Researcher: The target is competence protein ComFB from Spongiibacter: MFLSEDVHNFMEALVEEEFSRRNLPSQYERSYLEDLFCLSLNALPAKYVRHALDMRMYMSPEERGELELQVRKAVENASEILRRDRRSENRDD

The starting design is an 87-residue minibinder: SREEAAIKILKGLLTIVLEEKLLFYKLENSGKKSPSQIAEMEATIENARVALHKAYKAAKKGDEKNYEKYLKKAIAAIEKLKKLTAQ

Where does it sit?

Modeller: Its first two helices lie against a mostly helical site with both hydrophobic and charged side chains. All structures and mutation effects here come from prediction, not measurement.

Researcher: Binder Leu14, in helix 1, nestles against target Leu53, Arg56 and Met57. Is predicted binding better with Leu14Arg?

Modeller: No, far worse, with no reliable placement of the binder. Arginine probably brings charge into a hydrophobic contact, beside the target's already positive Arg56.

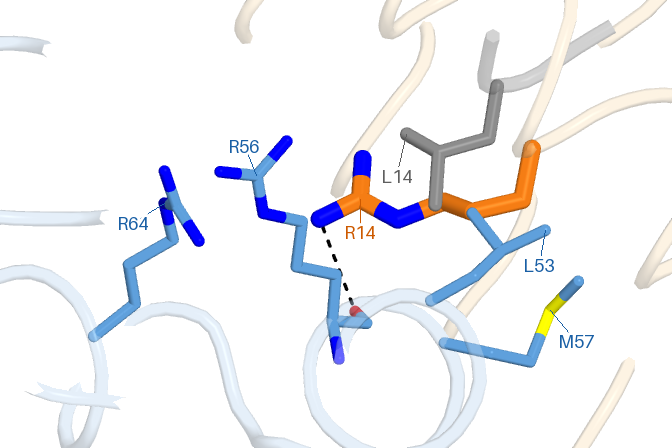
Leu14Arg, with the old side chain gray, the new one orange, and target Leu53, Arg56, Met57 and Arg64 blue. In every panel, a dashed line is a polar contact in that particular model; the text goes by what most predictions agree on, which may be fewer bonds.

Researcher: Binder Glu46, in helix 2, forms a salt bridge with target Arg64. Is binding gained or reduced with Glu46Ser?

Modeller: Reduced, in the prediction. Serine makes no lasting contact, probably because it is short and uncharged.

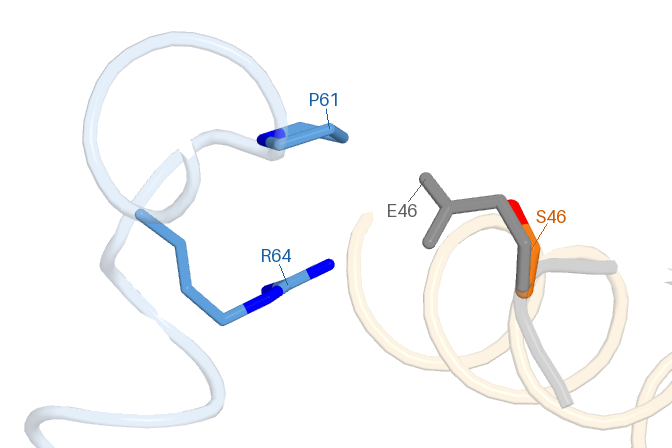
Glu46Ser with target Pro61 and Arg64.

Researcher: Binder Tyr25, in helix 1, rests on target Ser20 and Arg21. Is Tyr25Trp+Glu46Lys enhancing, neutral or detrimental for modelled affinity?

Modeller: Strongly detrimental, leaving the complex uncertain. Lysine may repel target Arg64, though this mutant cannot separate the two mutations.

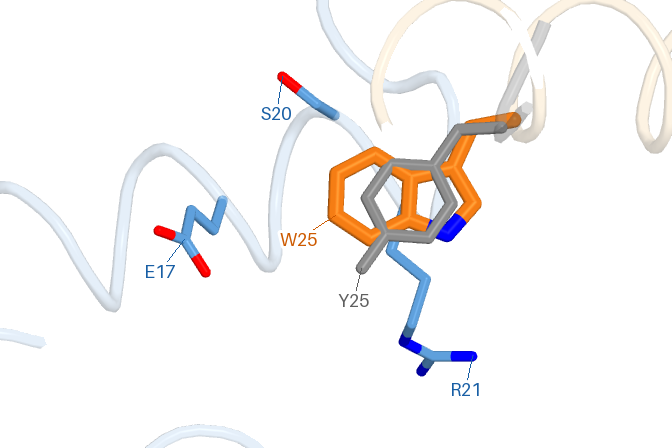
Tyr25Trp with target Glu17, Ser20 and Arg21.

Researcher: Binder His53, in helix 2, hydrogen-bonds to the backbone of target Met57 and Met59 and touches Ser60 and Pro61. Is Tyr25Asn+His53Ile a stronger binder?

Modeller: No, it is predicted to be much weaker, without a clear binding mode. Both rings disappear, and isoleucine's side chain cannot hydrogen-bond; either loss could matter.

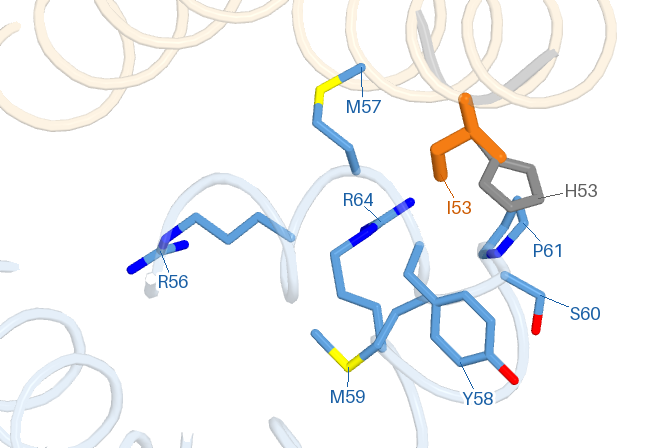
His53Ile, overlaid on the earlier pose, with target Arg56 through Pro61.

Researcher: Does Tyr25Leu alone, beside target Ser20 and Arg21, damage the interface?

Modeller: Yes, predicted binding suffers badly, and no convincing complex forms. This patch may need a broad aromatic face, which leucine lacks.

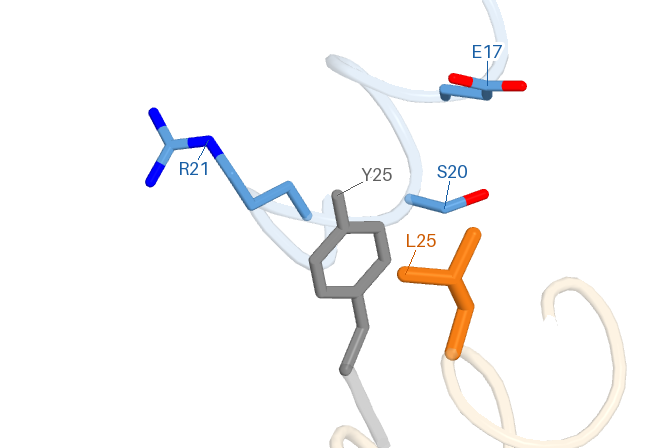
Tyr25Leu with target Glu17, Ser20 and Arg21.

Researcher: Binder Lys21, in helix 1, makes salt bridges with target Glu17 and Glu68. Does Lys21Tyr+His53Leu bind better?

Modeller: No, it is expected to bind far worse, and its placement is unresolved. Losing the charge pairing, histidine's hydrogen bonds or both could explain that.

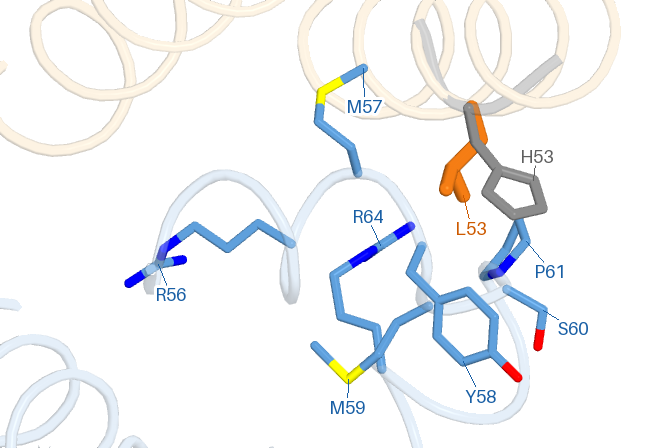
His53Leu, overlaid on the earlier pose, with target Arg56 through Pro61.

Researcher: Binder Leu52, in helix 2, only grazes target Met57. Is predicted binding gained or reduced with Leu52Gly?

Modeller: Greatly reduced, with no dependable pose. So faint a contact hardly explains it; glycine may destabilize the helix or the binder's core.

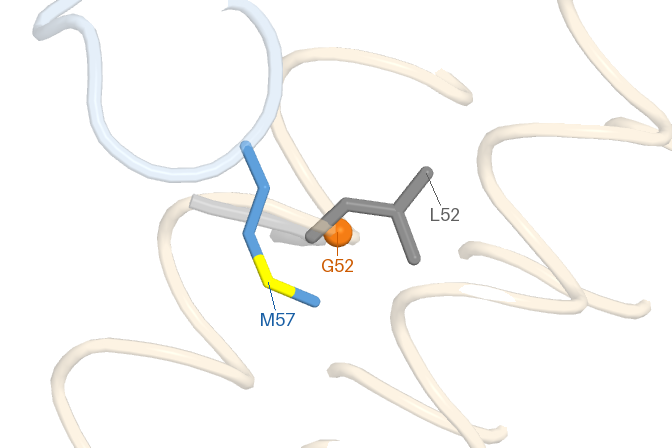
Leu52Gly with target Met57.

Researcher: Binder Val50 touches target Pro61, a turn from Glu46 and its salt bridge. How would you classify Glu46Lys+Val50Ile?

Modeller: Highly detrimental to computed affinity, with the interface undefined. Charge reversal near target Arg64 is again a suspect, but isoleucine's extra bulk could contribute.

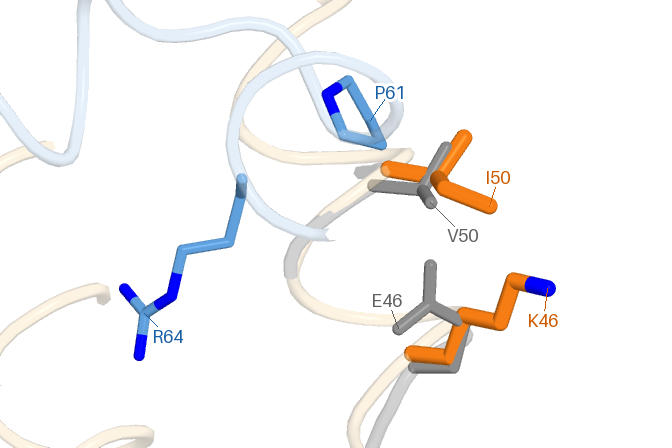
Glu46Lys+Val50Ile with target Pro61 and Arg64.

Researcher: Binder Leu18, in helix 1, lies against target Arg56. Is Leu18Trp a stronger binder?

Modeller: No, far weaker as modelled, and it cannot be placed reliably. Tryptophan may be too large for that space.

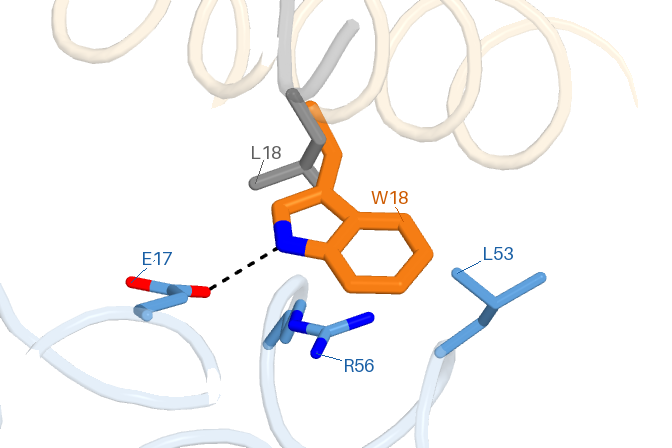
Leu18Trp with target Glu17, Leu53 and Arg56.

Researcher: Binder Asn29, in helix 1, hydrogen-bonds to target Arg21's backbone and touches target Asn23. Does Asn29Gln+Leu52Ile damage the interface?

Modeller: Yes, binding is expected to suffer. Gln29 still touches target Asn23 but loses the hydrogen bond, while Ile52 settles against target Met57. Glutamine may be too long, or branched isoleucine may suit the helix less. The starting design remains the running best.

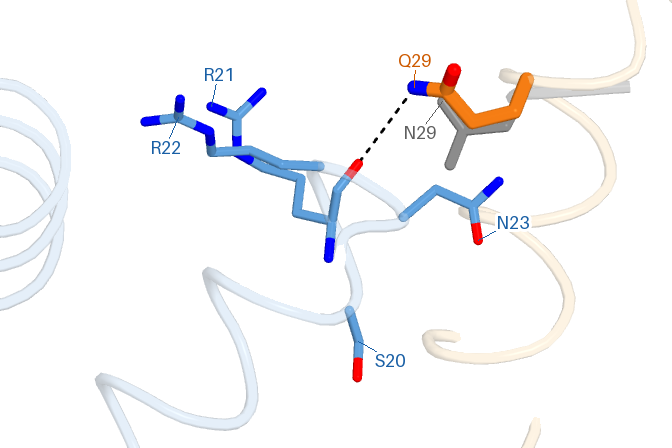
Asn29Gln with target Ser20 through Asn23.

Researcher: Binder Leu22, in helix 1, brushes target Ser20, while Ile78, in helix 3, has no regular target contact. Is predicted binding better with Leu22Glu+Ile78Val?

Modeller: Yes, better, and this becomes the running best. Glu22 hydrogen-bonds to target Ser20 while Val78 stays off the interface, so Glu22 is the likelier contributor, though neither is isolated. Binder His53 gains a hydrogen bond to target Tyr58's backbone, and binder Tyr56 one to target Asp54. Meanwhile, target Arg64 loses its bridge to binder Glu46 and lies near positive binder Lys21.

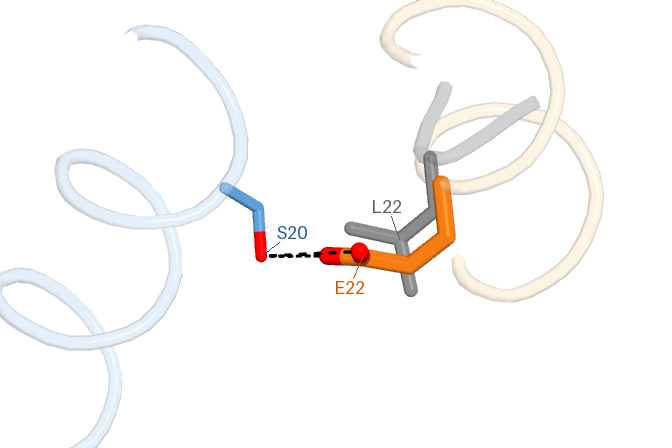
Leu22Glu with target Ser20.

Researcher: Binder Glu46 now just skims target Pro61. Is binding gained or reduced with Glu46Arg?

Modeller: Sharply reduced in the prediction, with no trustworthy pose. Even with no bridge to break, positive charge seems unwelcome, probably because target Arg64 is nearby.

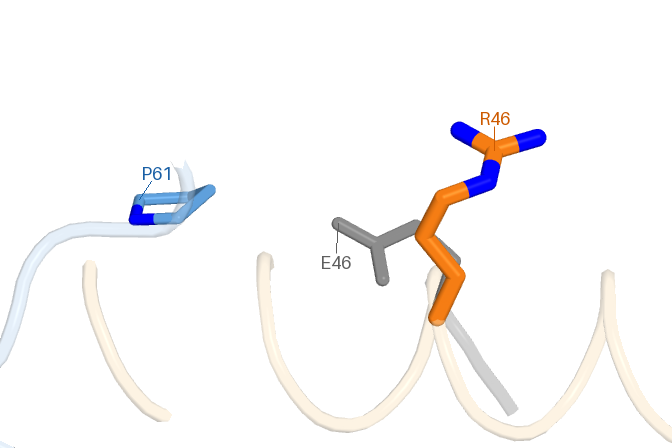
Glu46Arg with target Pro61.

Researcher: Binder Glu22 bonds to target Ser20, and His53 to the target backbone. Is Glu22Leu+His53Tyr enhancing, neutral or detrimental?

Modeller: About neutral for predicted affinity, so it is not kept. Those hydrogen bonds go, as does binder Tyr56's contact with target Asp54. However, Tyr53 lies along target Tyr58 through Pro61, and binder Val50 regains target Pro61. That packing may compensate.

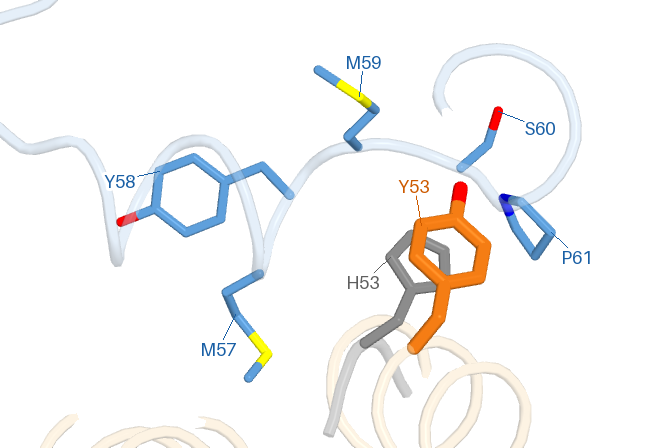
His53Tyr with target Met57 through Pro61.

Researcher: Binder Arg49, in helix 2, pairs with target Glu68 and presses against target Arg64. Is Arg49Phe a stronger binder?

Modeller: Yes, stronger as modelled, and it joins the running best. Phe49 rests on target Arg64, which regains its bridge to binder Glu46 and is no longer close to binder Lys21. Less repulsion probably outweighs the lost pairing with target Glu68.

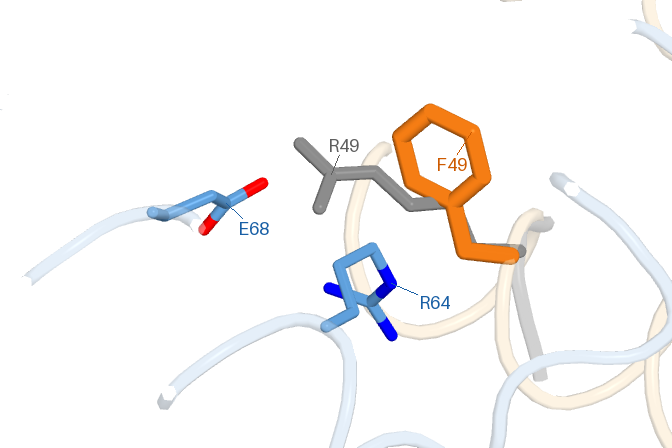
Arg49Phe with target Arg64 and Glu68.

Researcher: Binder Leu10, in helix 1, contacts target Met57, and His53 still bonds to the target backbone. Does Leu10Tyr+His53Val damage the interface?

Modeller: Yes, predicted binding suffers severely, and no clear arrangement emerges. Valine cannot replace histidine's hydrogen bonds, and tyrosine may crowd target Met57; either could be responsible.

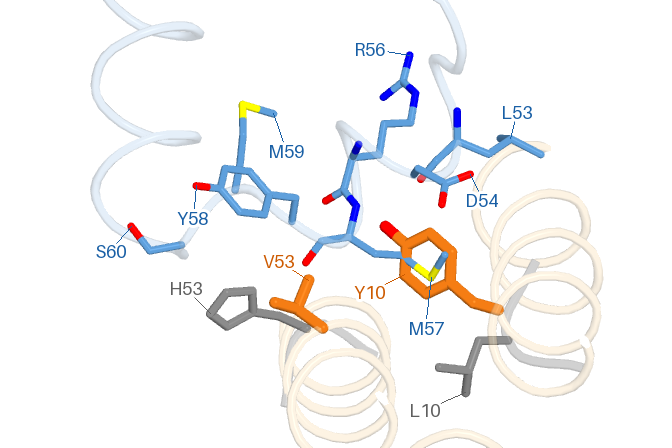
Leu10Tyr+His53Val, overlaid on the earlier pose, with target Leu53, Asp54 and Arg56 through Ser60.

Researcher: Binder Tyr25 still covers target Ser20 and Arg21. Is predicted binding better with Tyr25Trp alone?

Modeller: No, about the same, so the running best stands. Tryptophan keeps those contacts and also reaches target Glu17. This points to Glu46Lys as the problem in Tyr25Trp+Glu46Lys, although the background differs.

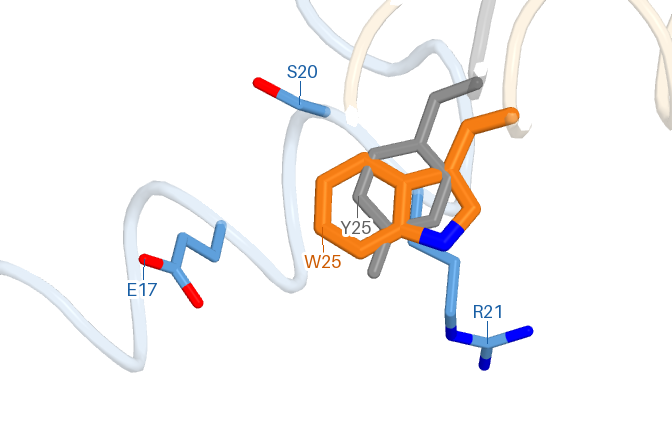
Tyr25Trp with target Glu17, Ser20 and Arg21.

Researcher: Binder Lys21 still bridges target Glu17 and Glu68. Is Lys21Arg+Tyr25Trp a stronger binder?

Modeller: Yes, it is predicted to be stronger, and both mutations are kept. Binder Arg21 holds both bridges despite nearing target Arg56, and Trp25 covers target Glu17, Ser20 and Arg21. Since tryptophan alone changes little, arginine probably supplies the gain, perhaps together with it. Its broad charged group may span the two glutamates better.

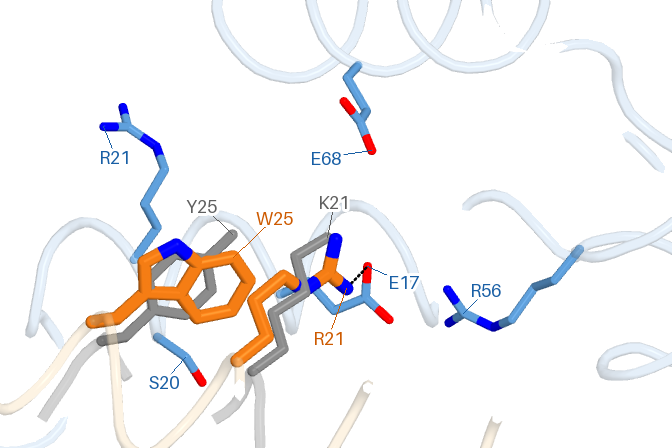
Lys21Arg+Tyr25Trp with target Glu17, Ser20, Arg21, Arg56 and Glu68.

Researcher: Which design is best overall?

Modeller: Lys21Arg+Leu22Glu+Tyr25Trp+Arg49Phe+Ile78Val has a confidently modelled interface and is predicted to bind far better than the start: SREEAAIKILKGLLTIVLEERELFWKLENSGKKSPSQIAEMEATIENAFVALHKAYKAAKKGDEKNYEKYLKKAIAAVEKLKKLTAQ

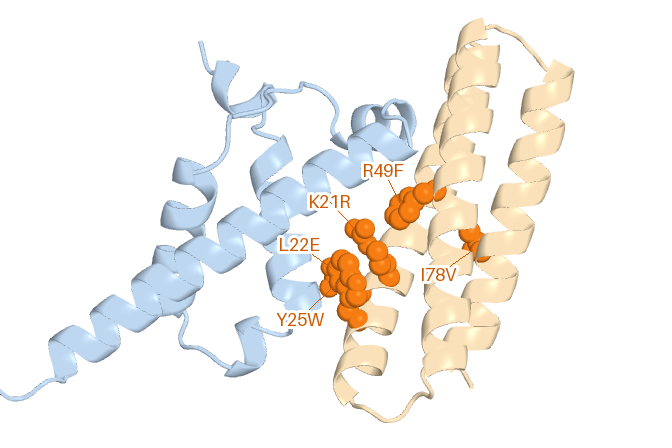
The final complex, with the target pale blue, the binder pale orange and the mutated side chains as orange spheres.

Researcher: What does this target want from a binder?

Modeller: On helix 1, the predictions favor keeping Leu10, Leu14 and Leu18 over target Leu53, Arg56 and Met57. They favor arginine at binder position 21 for target Glu17 and Glu68, an aromatic ring at 25, and probably hydrogen bonds from Glu22 and Asn29.

On helix 2, they favor negative Glu46 and uncharged, aromatic Phe49 around target Arg64. Binder His53 bonds to the target backbone from Met57 to Met59, and tyrosine appears tolerable in its place.

In the binder, they disfavor positive charge at 14, 46 and 49, tryptophan at 18, leucine at 25 and glycine at 52. Aliphatic side chains at 53 also look risky, though they appear only alongside other mutations.